Student: The target is a CFEM domain-containing protein from Aspergillus: MKLSAIFAIGLASLAASQSINDVPKCAVPCLQDAVKSETSCGASDFKCACKGDNYKKVQSASTGCVIKACGQDVAIEQVVPAVQKLCGK

The starting nanobody, numbered sequentially along its chain, is: QVQLVESGGGLVQAGGSLRLSCAASGSTISNYVVGWYRQAPGKERELVAAIFVSLGTTYYADSVKGRFTISRDNAKNTVYLQMNSLKPEDTAVYYCAAYNLNLRRWYWGQGTQVTVSS

This is the structural model for those sequences.
Amino acid sequence: MKLSAIFAIGLASLAASQSINDVPKCAVPCLQDAVKSETSCGASDFKCACKGDNYKKVQSASTGCVIKACGQDVAIEQVVPAVQKLCGK
Amino acid sequence: QVQLVESGGGLVQAGGSLRLSCAASGSTISNYVVGWYRQAPGKERELVAAIFVSLGTTYYADSVKGRFTISRDNAKNTVYLQMNSLKPEDTAVYYCAAYNLNLRRWYWGQGTQVTVSS
Repeated sequence: MKLSAIFAIGLASLAASQSINDVPKCAVPCLQDAVKSETSCGASDFKCACKGDNYKKVQSASTGCVIKACGQDVAIEQVVPAVQKLCGK
Repeated sequence: QVQLVESGGGLVQAGGSLRLSCAASGSTISNYVVGWYRQAPGKERELVAAIFVSLGTTYYADSVKGRFTISRDNAKNTVYLQMNSLKPEDTAVYYCAAYNLNLRRWYWGQGTQVTVSS
């Protein structure tokens, strides 16, 4: 599996069994853009993005993009739970 | 399990306002995404607005942004949709739906009719 670019992006280590690979791929650019725009974290630094008020800011900024990119059903049923697991929420 | 009851629908003239209520019973909705969906005759059901109840963050479809507001009252275990500046194209059956993020299950209300006359 050639995931080196995705692996570098998905260095979130909050849950040992969880990674950015569990998040539907359609949502990843939306999340990275929101991290970049709403936090001082690196766009792929999801460990940083999961902390404190960053989580709320990123969720608020990314939700519209995720729904457009993934569809409303995938966004709610798959993306939201996957991001919660990634962040230990 | 949660049960959802919508209220507040009715007939209103264009430019008018309505407030829909979605009262939840059976359990608190703290770990739910609660959405208002609408379905007009011959159209697919669409997500109009959602609230992530634990965080209080919200989402709005482009067609209602600036006109509709979703909110919650945790003490009453209720989610609201304030609909302002209503247009005939807002005419639909409005459904409250809640998705339990842990159980990965949907719960749906019976729907309430909103009719906007010109």

Tutor: Every structure and change in binding discussed here is a prediction, not a measurement.

Student: What happens with the binder mutations Y59->V and R104->K?

Tutor: Predicted affinity decreases sharply. In the starting design, Y59 in CDR2 rests against the target's T63, G64 and I67, while R104 in CDR3 hydrogen-bonds to the backbone of target E77. Valine probably cannot cover the same surface as a ring, but the variant has no reliable pose, and either mutation could be responsible. The starting design remains our template.

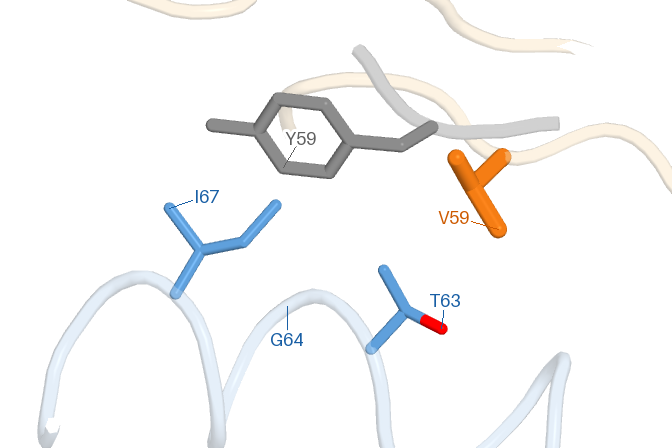
Y59->V beside target T63, G64 and I67, with the old side chain gray, the new one orange and target residues blue. Dashes in these pictures mark polar contacts in a single prediction; a bond that most other predictions lack is treated as absent in the text.

Student: What about Y99->S with L101->I, both in CDR3?

Tutor: There is a large decrease in predicted affinity. In the template, Y99 lies against target I76 and E77, and L101 against V80, P81 and Q84. Serine removes a broad ring and isoleucine moves a branch toward the backbone. Either might spoil the fit to this largely nonpolar patch, and no dependable complex emerges.

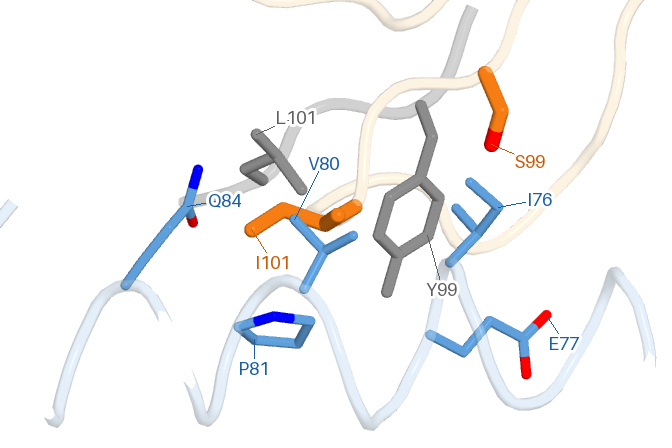
L101->I and Y99->S with target I76, E77, V80, P81 and Q84.

Student: And L55->M in CDR2 together with L101->Y?

Tutor: Predicted affinity decreases. M55 touches target Y55 and K56 but lacks the backbone hydrogen bond that L55 makes to K56. Y101 keeps target V80 and P81, loses Q84, and reaches I76, hydrogen-bonding to its backbone. The new contacts apparently do not repay the losses, though the two mutations cannot be judged separately.

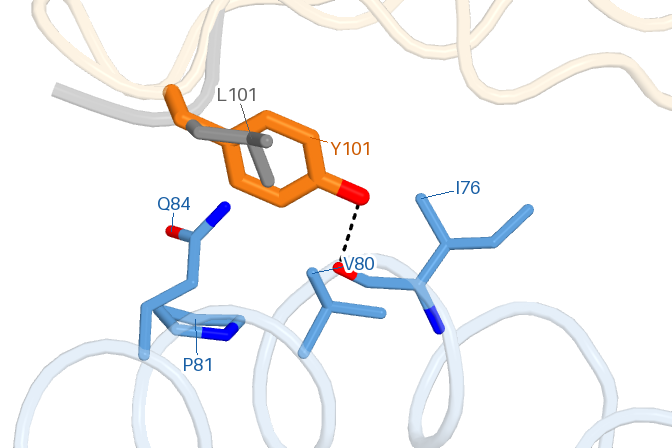
L101->Y with target I76, V80, P81 and Q84.

Student: How does F52->T in CDR2 fare alone?

Tutor: It lowers predicted affinity. F52 spans target Q59, T63 and V80, whereas threonine only grazes Q59. The binder's T57 also shifts its packing from target K56 to Q59. A small polar side chain seems to leave too much of this surface uncovered.

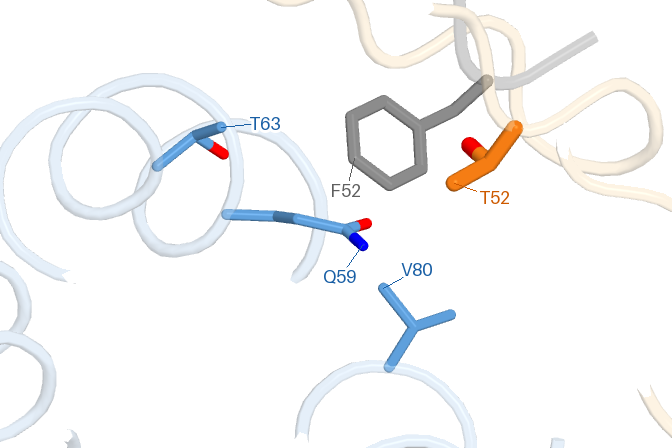
F52->T with target Q59, T63 and V80.

Student: What does S30->I do in CDR1?

Tutor: Predicted affinity is essentially unchanged. Neither side chain makes lasting contact with the target, so the added hydrophobic bulk presumably has nothing to bury itself against. The template keeps S30.

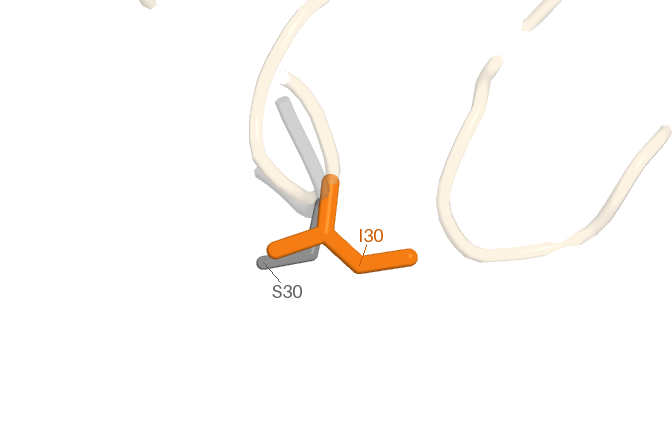
S30->I, with no target residue close enough to be drawn.

Student: Suppose the only mutation is Y59->R?

Tutor: Predicted affinity decreases greatly, and the binder cannot be placed with confidence. A flexible, charged side chain replaces the ring lying over target T63, G64 and I67. Glycine leaves a shallow spot on a helix, which a flat ring plausibly covers better.

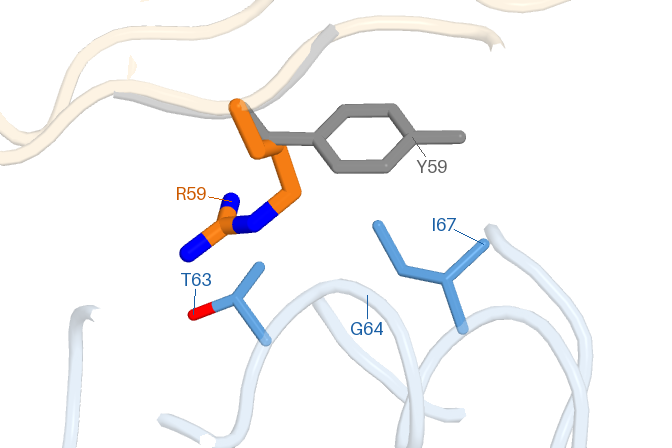
Y59->R laid onto the earlier design's pose, with target T63, G64 and I67.

Student: What comes of F52->I with L55->I?

Tutor: Predicted affinity increases, and this variant becomes the template. I52 keeps only target V80, while I55 retains the contact with Y55 and the backbone hydrogen bond to K56, adding packing against K56 and Q59. The binder's T57 loses its contact with K56 and its hydrogen bond to Q59. Broader packing by I55 may outweigh the losses, but neither mutation is tested alone.

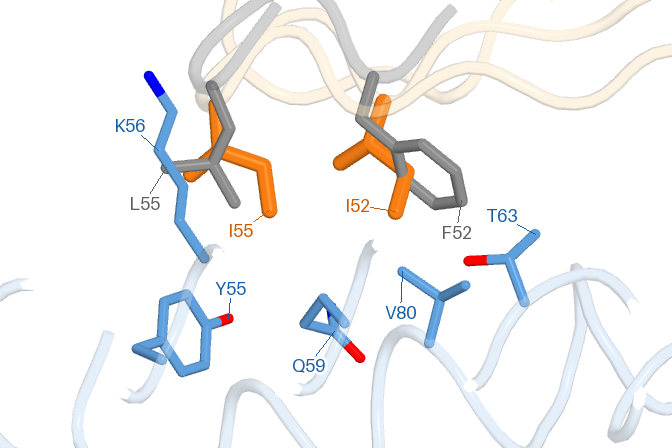
L55->I and F52->I with target Y55, K56, Q59, T63 and V80.

Student: On that template, what about V33->W in CDR1 with L101->V?

Tutor: The pair brings a steep decrease in predicted affinity and leaves the pose unresolved. The template's V33 meets target I76, and L101 meets V80 and P81. Tryptophan could crowd the first site, valine could fall short of the second, or both.

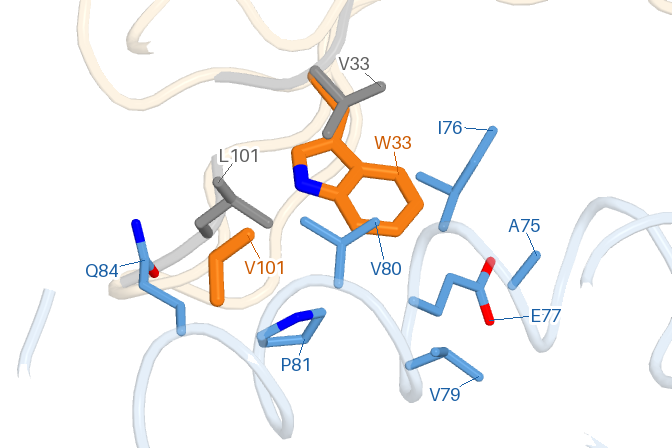
L101->V and V33->W laid onto the earlier design's pose, with target A75, I76, E77, V79, V80, P81 and Q84.

Student: And N31->L in CDR1 with W106->Y in CDR3?

Tutor: Predicted affinity decreases markedly. N31 hydrogen-bonds to target Q84, which a leucine side chain cannot do. W106 covers target I76 and E77 and hydrogen-bonds to E77, an arrangement the smaller tyrosine may not reproduce. No trustworthy structure shows which matters more.

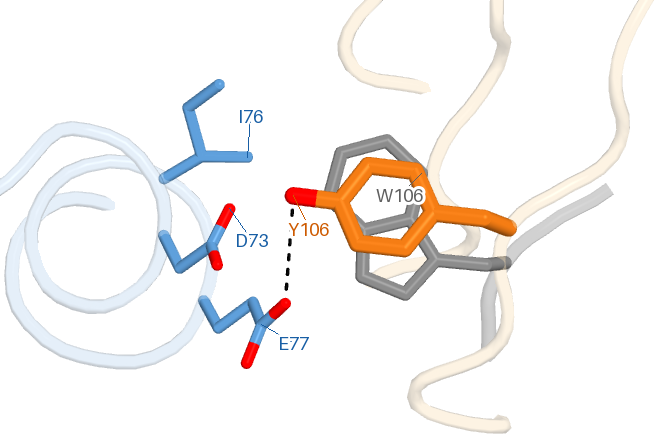
W106->Y with target D73, I76 and E77.

Student: What does L101->M do by itself?

Tutor: It causes a large decrease in predicted affinity, with no convincing pose. Methionine is also hydrophobic, but it is unbranched and more flexible. This suggests that leucine's particular shape matters against target V80 and P81.

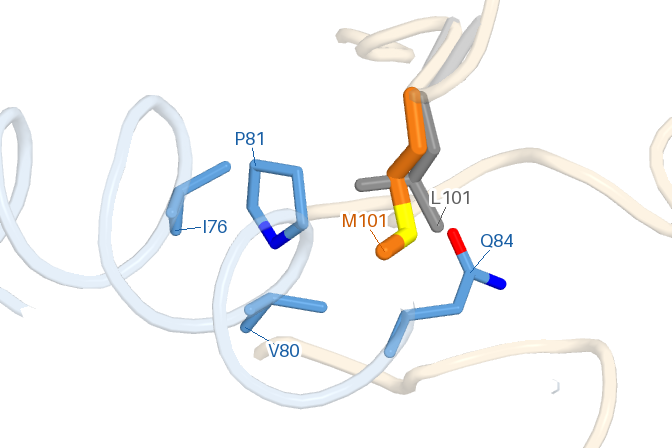
L101->M laid onto the earlier design's pose, with target I76, V80, P81 and Q84.

Student: How about I55->W and T57->Y in CDR2?

Tutor: Predicted affinity falls a long way. I55 already fits against target Y55, K56 and Q59, while T57 brushes K56, Q59, S60 and T63. Two large rings may be too much so near the helix, although the pose is too uncertain to confirm crowding.

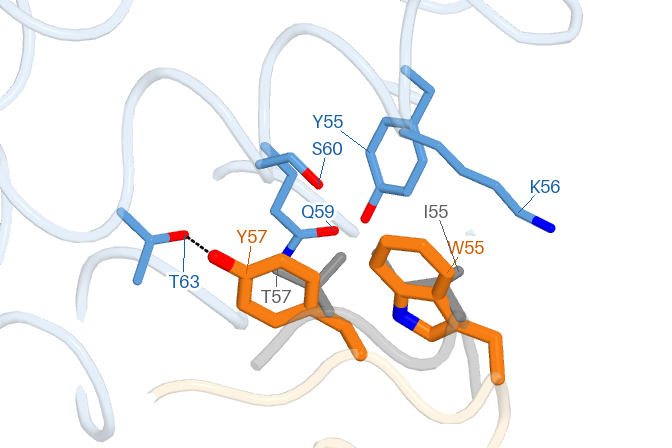
T57->Y and I55->W with target Y55, K56, Q59, S60 and T63.

Student: And T57->V alone?

Tutor: This mutation increases predicted affinity and joins the template. Valine is about threonine's size, with a methyl in place of the hydroxyl, and it turns glancing contacts into packing against target K56, Q59 and S60. T57 has already lost its hydrogen bond to Q59, so giving up the hydroxyl probably costs little.

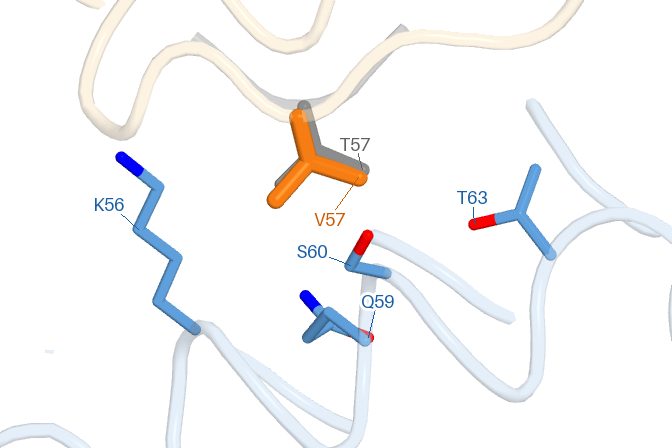
T57->V with target K56, Q59, S60 and T63.

Student: Back in CDR3, what happens with Y99->N?

Tutor: Predicted affinity decreases severely, and no clear binding pose remains. Asparagine is short and polar, so it likely cannot replace the ring lying over target I76 and E77.

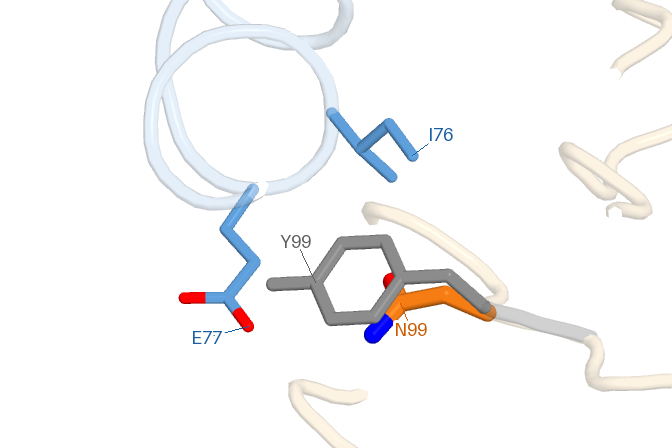
Y99->N laid onto the earlier design's pose, with target I76 and E77.

Student: What about Y99->M?

Tutor: Predicted affinity decreases, though less than with asparagine. M99 keeps target I76 and E77 and adds P81. Elsewhere, the binder's framework L47 gains contact with I76, and its N102 hydrogen-bonds to Q84. These gains do not explain the decrease; perhaps a flat, rigid ring simply fits better.

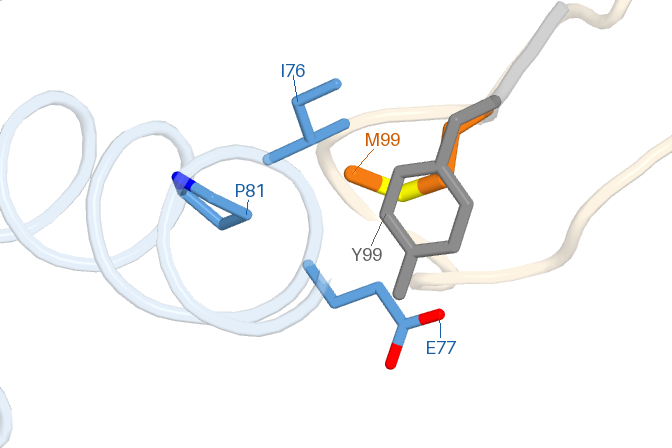
Y99->M with target I76, E77 and P81.

Student: And if Y99->M comes with L101->R?

Tutor: Then the decrease in predicted affinity is large, and the pose becomes unreliable. Since Y99->M alone costs less, arginine appears to add harm, plausibly by putting a charge where leucine meets the target's nonpolar V80 and P81.

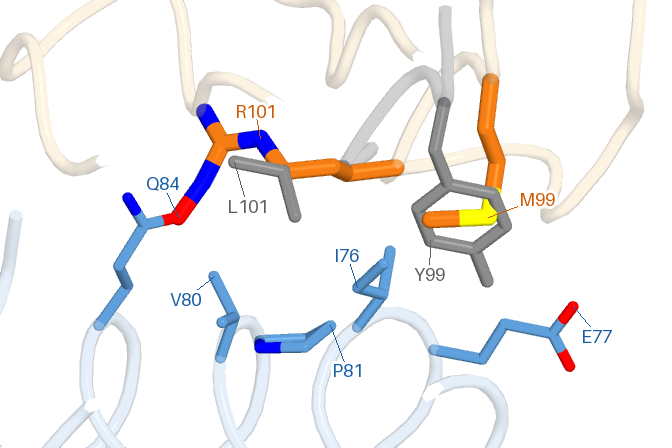
L101->R and Y99->M with target I76, E77, V80, P81 and Q84.

Student: How does T28->S in CDR1 with Y99->F turn out?

Tutor: Predicted affinity increases, and both mutations enter the template. F99 covers target I76 and E77 as tyrosine does, and position 28 has no stable target contact before or after. The binder's V57 loses its packing against K56, so the contacts offer no clear reason for the gain. Keeping the ring while shedding its hydroxyl may help, but that change is not isolated.

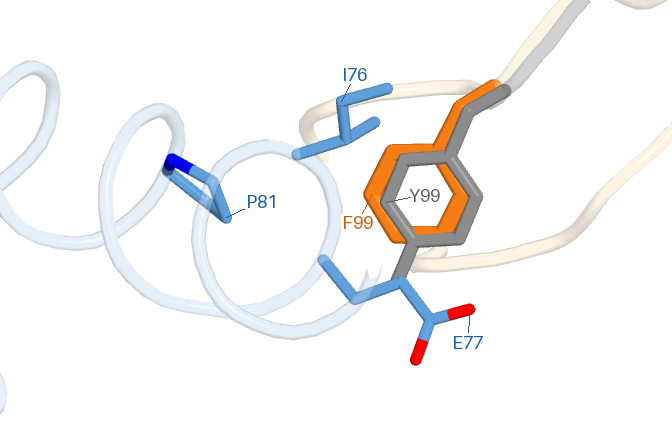
Y99->F with target I76, E77 and P81.

Student: What does R104->S do?

Tutor: Predicted affinity stays about level. In this template R104 leans on target P81, while serine makes no persistent contact, so that interaction seems to contribute little. The template keeps R104.

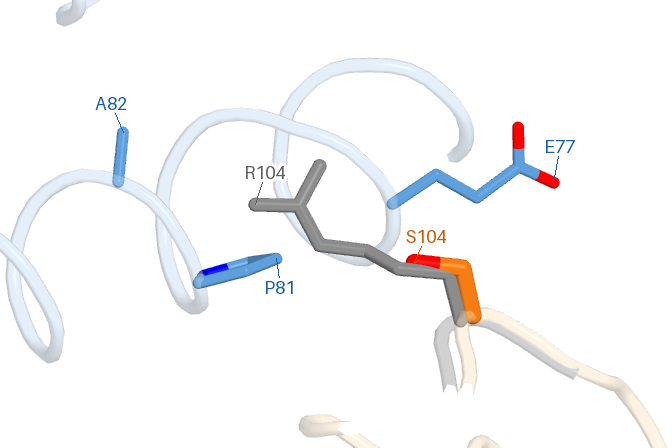
R104->S with target E77, P81 and A82.

Student: And F99->K?

Tutor: Predicted affinity decreases strongly, with no credible pose. Lysine could in principle pair with target E77, but the ring it replaces also covers I76. Nonpolar coverage appears to matter more here than a complementary charge.

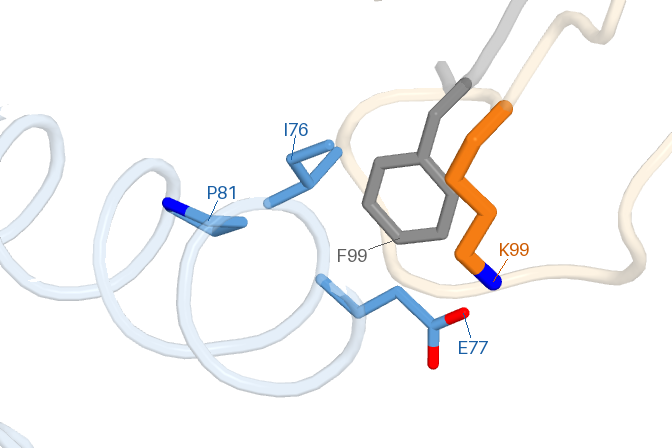
F99->K with target I76, E77 and P81.

Student: Which design is best overall?

Tutor: It is the template carrying T28->S, F52->I, L55->I, T57->V and Y99->F. Its predicted affinity is far above that of the start, and its interface is modelled with confidence.

Its sequence is: QVQLVESGGGLVQAGGSLRLSCAASGSSISNYVVGWYRQAPGKERELVAAIIVSIGVTYYADSVKGRFTISRDNAKNTVYLQMNSLKPEDTAVYYCAAFNLNLRRWYWGQGTQVTVSS

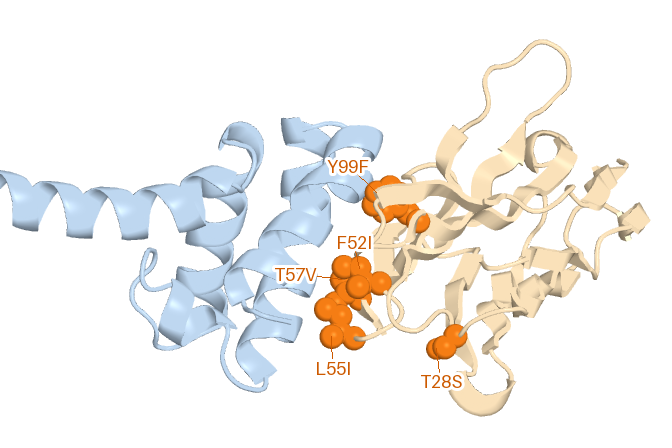
The whole final complex, with the target pale blue, the binder pale orange and side chains that differ from the start as orange spheres.

Student: So what does this target want from a binder?

Tutor: The predictions favor closely fitted hydrophobic side chains along its helices. In CDR2, that means compact, branched residues: I52 on target V80, I55 on Y55 and Q59 with a backbone hydrogen bond to K56, and V57 on Q59 and S60. Beside them, the binder's Y59 lays its ring over T63 and I67.

In CDR3, they favor an aromatic ring at 99 over target I76 and E77, and leucine at 101 against V80, P81 and Q84. The best design also keeps V33 and W106 against target I76, with hydrogen bonds from W106 to E77 and from N31 to Q84, though these three binder residues are never tested singly.

The predictions argue against charged or small polar residues at 99, arginine at 59, threonine at 52, paired bulky rings at 55 and 57, and even conservative replacements for L101. Binder positions 30 and 104 appear more forgiving.